The starting design is a 67-residue, three-helix minibinder whose target is a flavodoxin from Methanobrevibacter. Every structure here is modelled, and every effect on binding comes from computation rather than experiment.

Target sequence: MKTLIVYYSRTGNTDKIAKIIQEKLNCDIERITDNDKYKGILGFIKGGFNAVSGRGTTINQCSKNPEEYDLIIIGTPVWAGTLAVPVNTYIIQNREKFKRKIACFTTCGSSGYEETVKEISKRCEKSLSATLSITEADLNNPSEKINTFINKIKN

Starting binder: NMEEELKKYVDEYKKIYEEKNGKKITLDDFLDLFAKLYKSGLDSGFSEEEMKKIMDFNKDYAKKLLQ

A model of the two together, with the target as the first chain:
Amino acid sequence: MKTLIVYYSRTGNTDKIAKIIQEKLNCDIERITDNDKYKGILGFIKGGFNAVSGRGTTINQCSKNPEEYDLIIIGTPVWAGTLAVPVNTYIIQNREKFKRKIACFTTCGSSGYEETVKEISKRCEKSLSATLSITEADLNNPSEKINTFINKIKN
Amino acid sequence: NMEEELKKYVDEYKKIYEEKNGKKITLDDFLDLFAKLYKSGLDSGFSEEEMKKIMDFNKDYAKKLLQ
């Protein structure tokens, strides 16, 4: 099953989880970049308002074509109870190219992941074959949750 | 200027909310958003003091906006 991980990471937590999943699946990976548009506390606040407003943004052109993959794994931090604006932008620009299965993972402090997963499914206009939510408490030892997620993907 | 940017974000959210939902935003709608932003900010490593200051400003401004 040809798999692509596509993710956005502001603080590095989502990047860490994306790389662990990529290593275990031995799949392709792509980080969404936006030239640090949401850095700092004011950038964070702007991102939160934009995320709940459903706004898009400008993201750098991606090098991987999602149409070539059987599974797209979307990774996002939780911003104000929803997905990060750059991830929403990627989904809206590319969802017509999501041919088969979609899975997702989220990173957050303690909450907001259930709402975020629902929004990802809504924006992709598809059900999700597997979901993973990594909280701050999970970051010290995420392996069991990640292995469960990987097993769901493979089955 | 942080305060001017915050006013802009609150103003724009009100406009978008009302256009999308076809109804006027309430103070409770704003407070729900601000609580989510506060929690997300703490989860992102910003201090309680910084986040409280910003949310208190947003709350006070939203109240004035809705009078």

The binder lies along a largely hydrophobic target helix. Its first helix covers target L42, F49 and V52, with binder E12 forming a salt bridge to target R55. Its second runs from target F49 to the loops around A80 and S110, and its third rests on target I41, F44 and I45. Each mutant is made from, and compared with, the best design so far, called the template. All swaps are in the binder.

What's the binding outcome of V10I, Y13F and S40D?

Prediction: An improvement. On helix 1, I10 still touches target F49, while F13, lacking tyrosine's hydroxyl, keeps target F49 and V52 and adds S53. On helix 2, D40 retains serine's contact with target F44 and its hydrogen bond to the target A80 backbone, now with a charged acceptor. Although hydrogen bonds to target G109 and R10 disappear, the trio becomes the template, with no way to divide the credit.

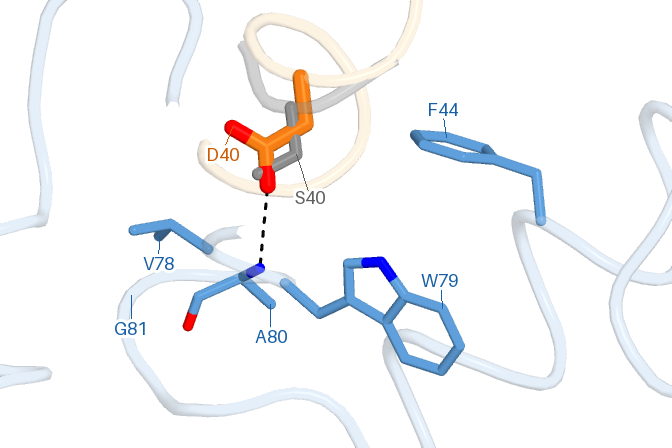
S40D near target F44, W79 and A80, with the old side chain gray, the new one orange and target residues blue. These views use one predicted model apiece and draw its polar contacts as dashes; only those that persist from model to model count as bonds in the text.

Predict the consequence of F13H, K20A and S44R for target engagement.

Prediction: Probably much weaker engagement. H13 hydrogen-bonds to target S53 but puts a polar ring against target F49 and V52. A20 removes a positive charge near target R123, yet R44 brings one beside target R10 while bonding to the target V78 backbone. The polar ring and new repulsion may outweigh those gains.

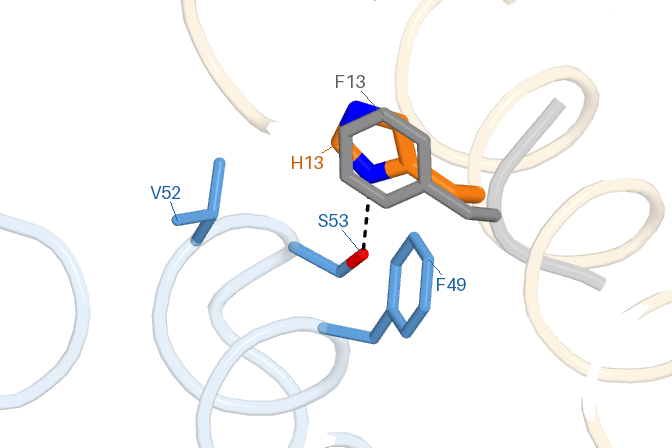
F13H beside target F49, V52 and S53.

Up, down, or flat: binding after Y9F and I54F?

Prediction: Sharply down. F9 keeps tyrosine's contacts with target L42, K46 and F49, so these reveal no cost to losing the hydroxyl. On helix 3, F54 holds target I41 but loses I45, perhaps because a rigid ring fits worse than isoleucine.

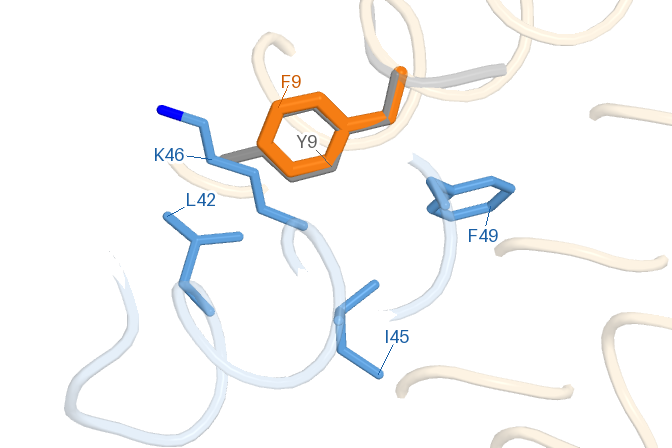
Y9F among target L42, I45, K46 and F49.

Are L37R, D40E and M51Y worth making?

Prediction: Probably not; binding is expected to fall steeply. The mutant cannot be placed reliably, so its contacts are unknown. In the template, L37 sits against target G48 and F49, D40 bonds to the target A80 backbone, and M51 covers target I41 and F44. Burying arginine, lengthening the acid or adding a bulky ring could each disrupt that fit.

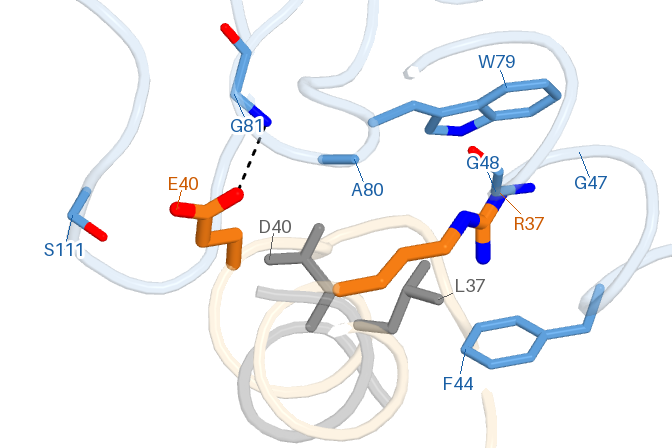
D40E and L37R near target F44, G48, W79 and A80.

Do L6T and D40A help or harm binding?

Prediction: They harm it badly. Binder L6 only grazes target L42 and I45, and threonine grazes just L42. A40 still touches target F44, but its methyl cannot hydrogen-bond to the target A80 backbone. Binder K39 also loses its bond to target S110, suggesting a looser hold on these loops.

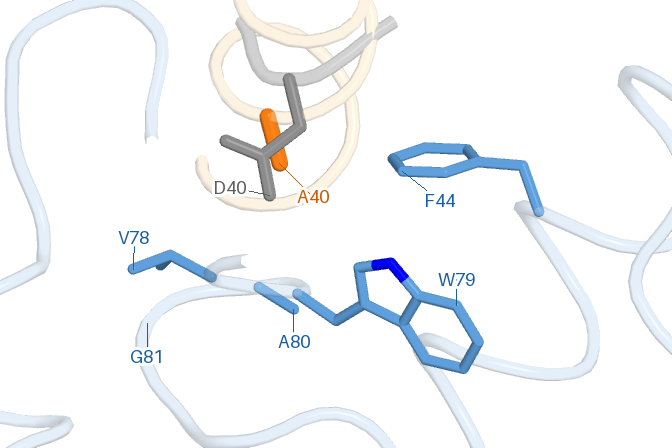
D40A near target F44, W79 and A80.

What's the binding outcome of D29E and M55H?

Prediction: No meaningful shift. Neither acid at binder position 29 steadily meets the target, and H55 gives up only methionine's faint contact with target I45. Both positions seem peripheral, and the template stays.

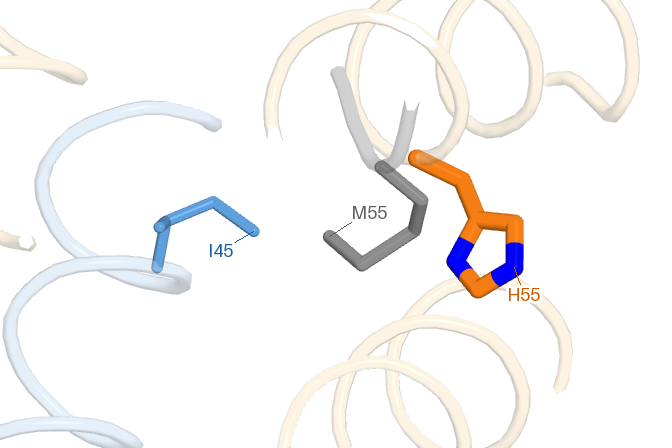
M55H near target I45.

Predict the consequence of K39S and S44V for target engagement.

Prediction: Probably little change. S39 loses lysine's hydrogen bond to target S110. V44 nestles against target T11 and F44, where serine merely brushed F44. The effects may cancel, or both may be small; neither swap is kept.

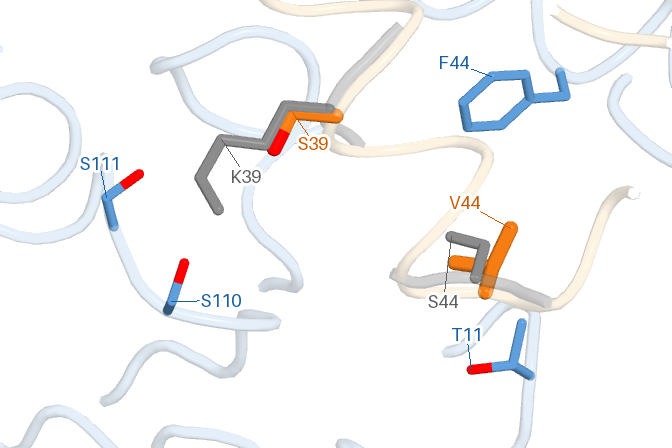
S44V and K39S near target T11, F44 and S110.

Up, down, or flat: binding after L33R and D40S?

Prediction: Far down. No trustworthy bound arrangement emerges. Binder L33 had covered target F49 and V52, a nonpolar patch that offers arginine's charge no partner. Serine also removes the acid facing target A80, so either swap could be responsible.

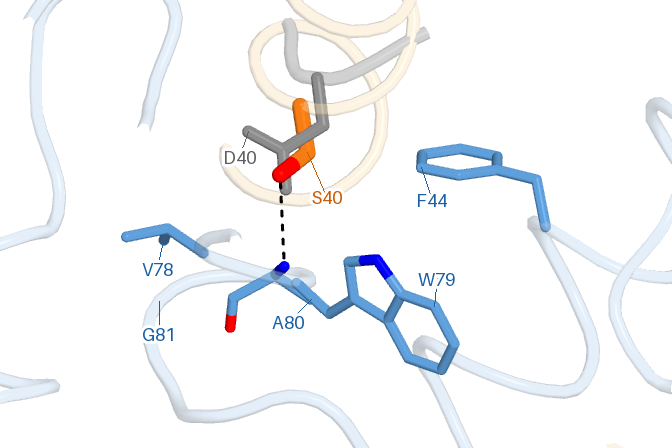
D40S near target F44, W79 and A80.

Are K20N and D43Q worth making?

Prediction: Probably not; binding is expected to fall. N20 removes the positive charge near target R123 and just reaches target S53. Q43 removes the negative charge near target E136, keeps target G109 and hydrogen-bonds to target S110. These favorable-looking changes do not explain the drop, though binder Y9 slips off target L42 and binder F13 off target S53.

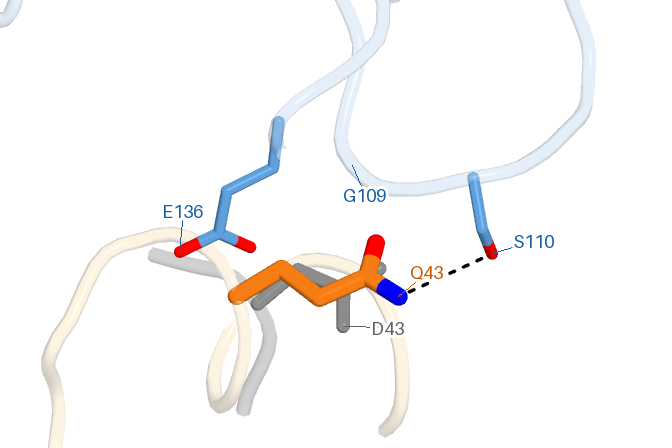
D43Q near target G109, S110 and E136.

Do D43R, S44A and M51Q help or harm binding?

Prediction: They harm it. R43 extends beyond target G109 to C108 and E136, and A44 settles against target F44. But polar Q51 scarcely reaches target I41, whereas methionine covered both I41 and F44. That lost hydrophobic cover, along with fewer helix 1 contacts, may explain the decline.

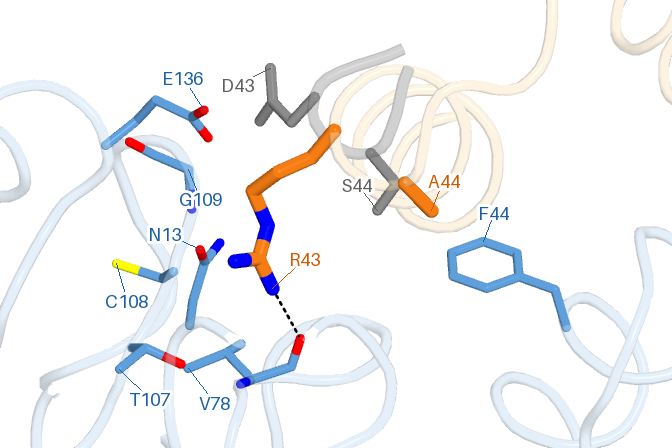
D43R and S44A near target F44, C108, G109 and E136.

What's the binding outcome of S44A and N58M?

Prediction: An improvement. Alanine again rests on target F44 more fully than serine. On helix 3, M58 lies against target F49, which asparagine hardly reached, and binder L37 picks up target I45. Both swaps put nonpolar groups against aromatic rings, a plausible source of the gain, and both enter the template.

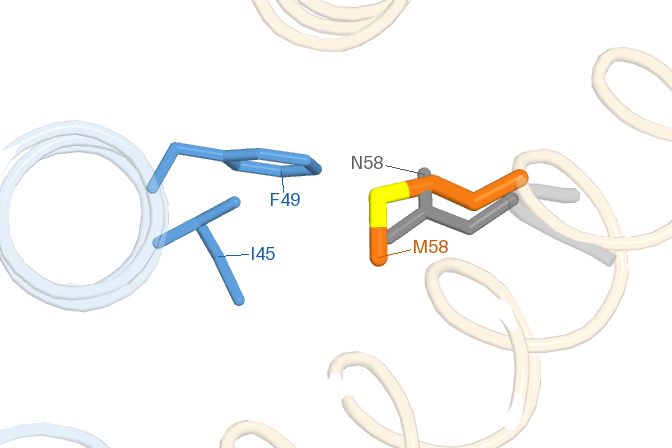
N58M beside target I45 and F49.

Predict the consequence of D40S and A44S for target engagement.

Prediction: Probably far weaker engagement. S44 trades contact with target F44 for a hydrogen bond to target R10, and binder L37 loses target I45. S40 touches target F44 and still bonds to the target A80 backbone. That bond alone is therefore not enough; aspartate's charge, alanine's packing or both may matter.

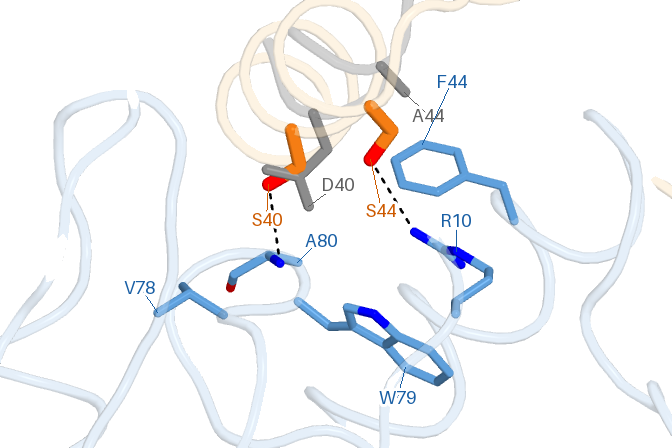
D40S and A44S near target R10, F44 and A80.

Up, down, or flat: binding after L6E and Y9F?

Prediction: Steeply down. Binder position 6 moves from target I45 to L42, placing a charge against a hydrophobic side chain. F9 keeps target K46 and F49 but exchanges L42 for N50. Both mutants carrying Y9F fare badly, which casts suspicion on removing the hydroxyl, though each includes another swap.

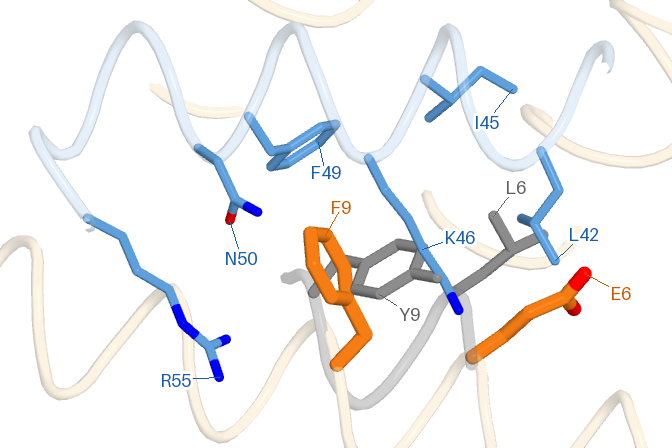
Y9F and L6E near target L42, I45, K46, F49 and N50.

Are L37I and E50L worth making?

Prediction: Probably, yes; a gain in binding is expected. I37 keeps leucine's contacts with target I45, G48 and F49 while branching closer to the backbone. L50 replaces an acid against target I41 with a hydrocarbon. No new contacts appear, and a few elsewhere vanish, so better matched shape or chemistry is only an inference. The pair joins the template.

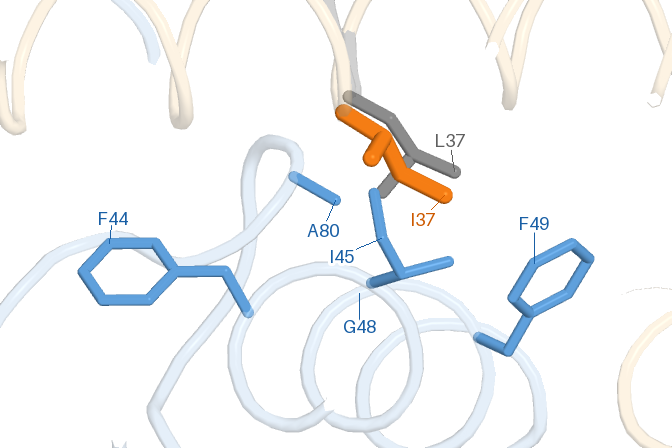
L37I among target F44, I45, G48 and F49.

Do K39V and A44L help or harm binding?

Prediction: They harm it. Valine cannot make lysine's hydrogen bond to target S110. L44 touches target F44 as alanine did, but binder I37 loses target I45 and binder F46 loses target G40. Since the earlier mutant with K39S loses the same bond at no net cost, crowding by leucine is a plausible contributor.

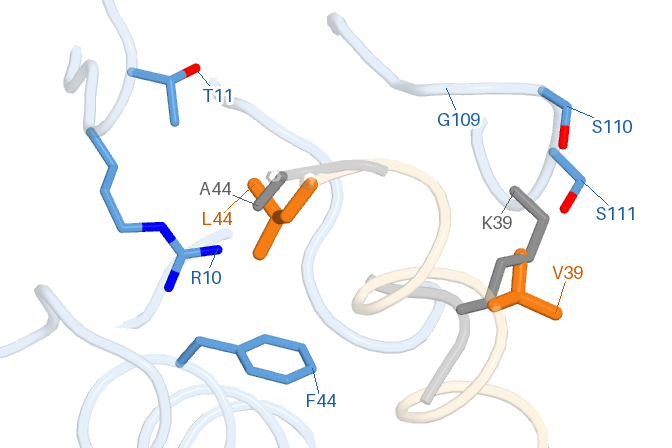
A44L and K39V near target F44, G109 and S110.

What's the binding outcome of F46W and L50A?

Prediction: No meaningful shift. In the loop before helix 3, W46 covers target G40, I41 and F44 just as phenylalanine did. A50 largely withdraws from target I41, while binder M51 regains it and binder I54 regains target I45. Those contacts may compensate, and the template stays.

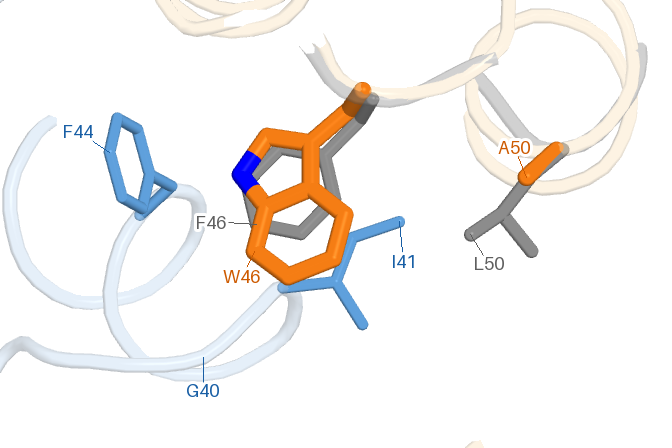
F46W and L50A beside target G40, I41 and F44.

The best design carries V10I, Y13F, L37I, S40D, S44A, E50L and N58M. It has a confidently modelled interface and is predicted to bind far better than the start.

Final binder: NMEEELKKYIDEFKKIYEEKNGKKITLDDFLDLFAKIYKDGLDAGFSEELMKKIMDFMKDYAKKLLQ

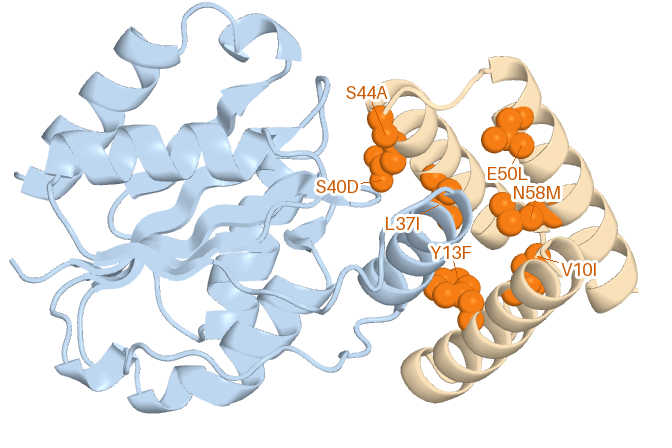
The final complex, with the target pale blue, the binder pale orange and side chains that differ from the start as orange spheres.

For this target, the predictions favor nonpolar cover along its helix. Binder I10, F13, L33, F34, I37 and M58 surround target F49, while L6 and Y9 cover target I45. An aromatic ring at binder position 46, with hydrophobic residues at 50, 51 and 54, suits the end around target I41 and F44. Small, nonpolar alanine suits binder position 44.

Among the binder's polar residues, the predictions favor keeping Y9 and especially D40, facing the target A80 backbone: every mutant replacing either does much worse, though always alongside other swaps. Binder E12 and K39 supply polar contacts to target R55 and S110. The changes to be wary of are charges at binder positions 6, 33 and 37, polar replacements at 13 and 51, and bulky ones at 44 and 54. An extra hydrogen bond or a relieved repulsion does not by itself ensure stronger predicted binding.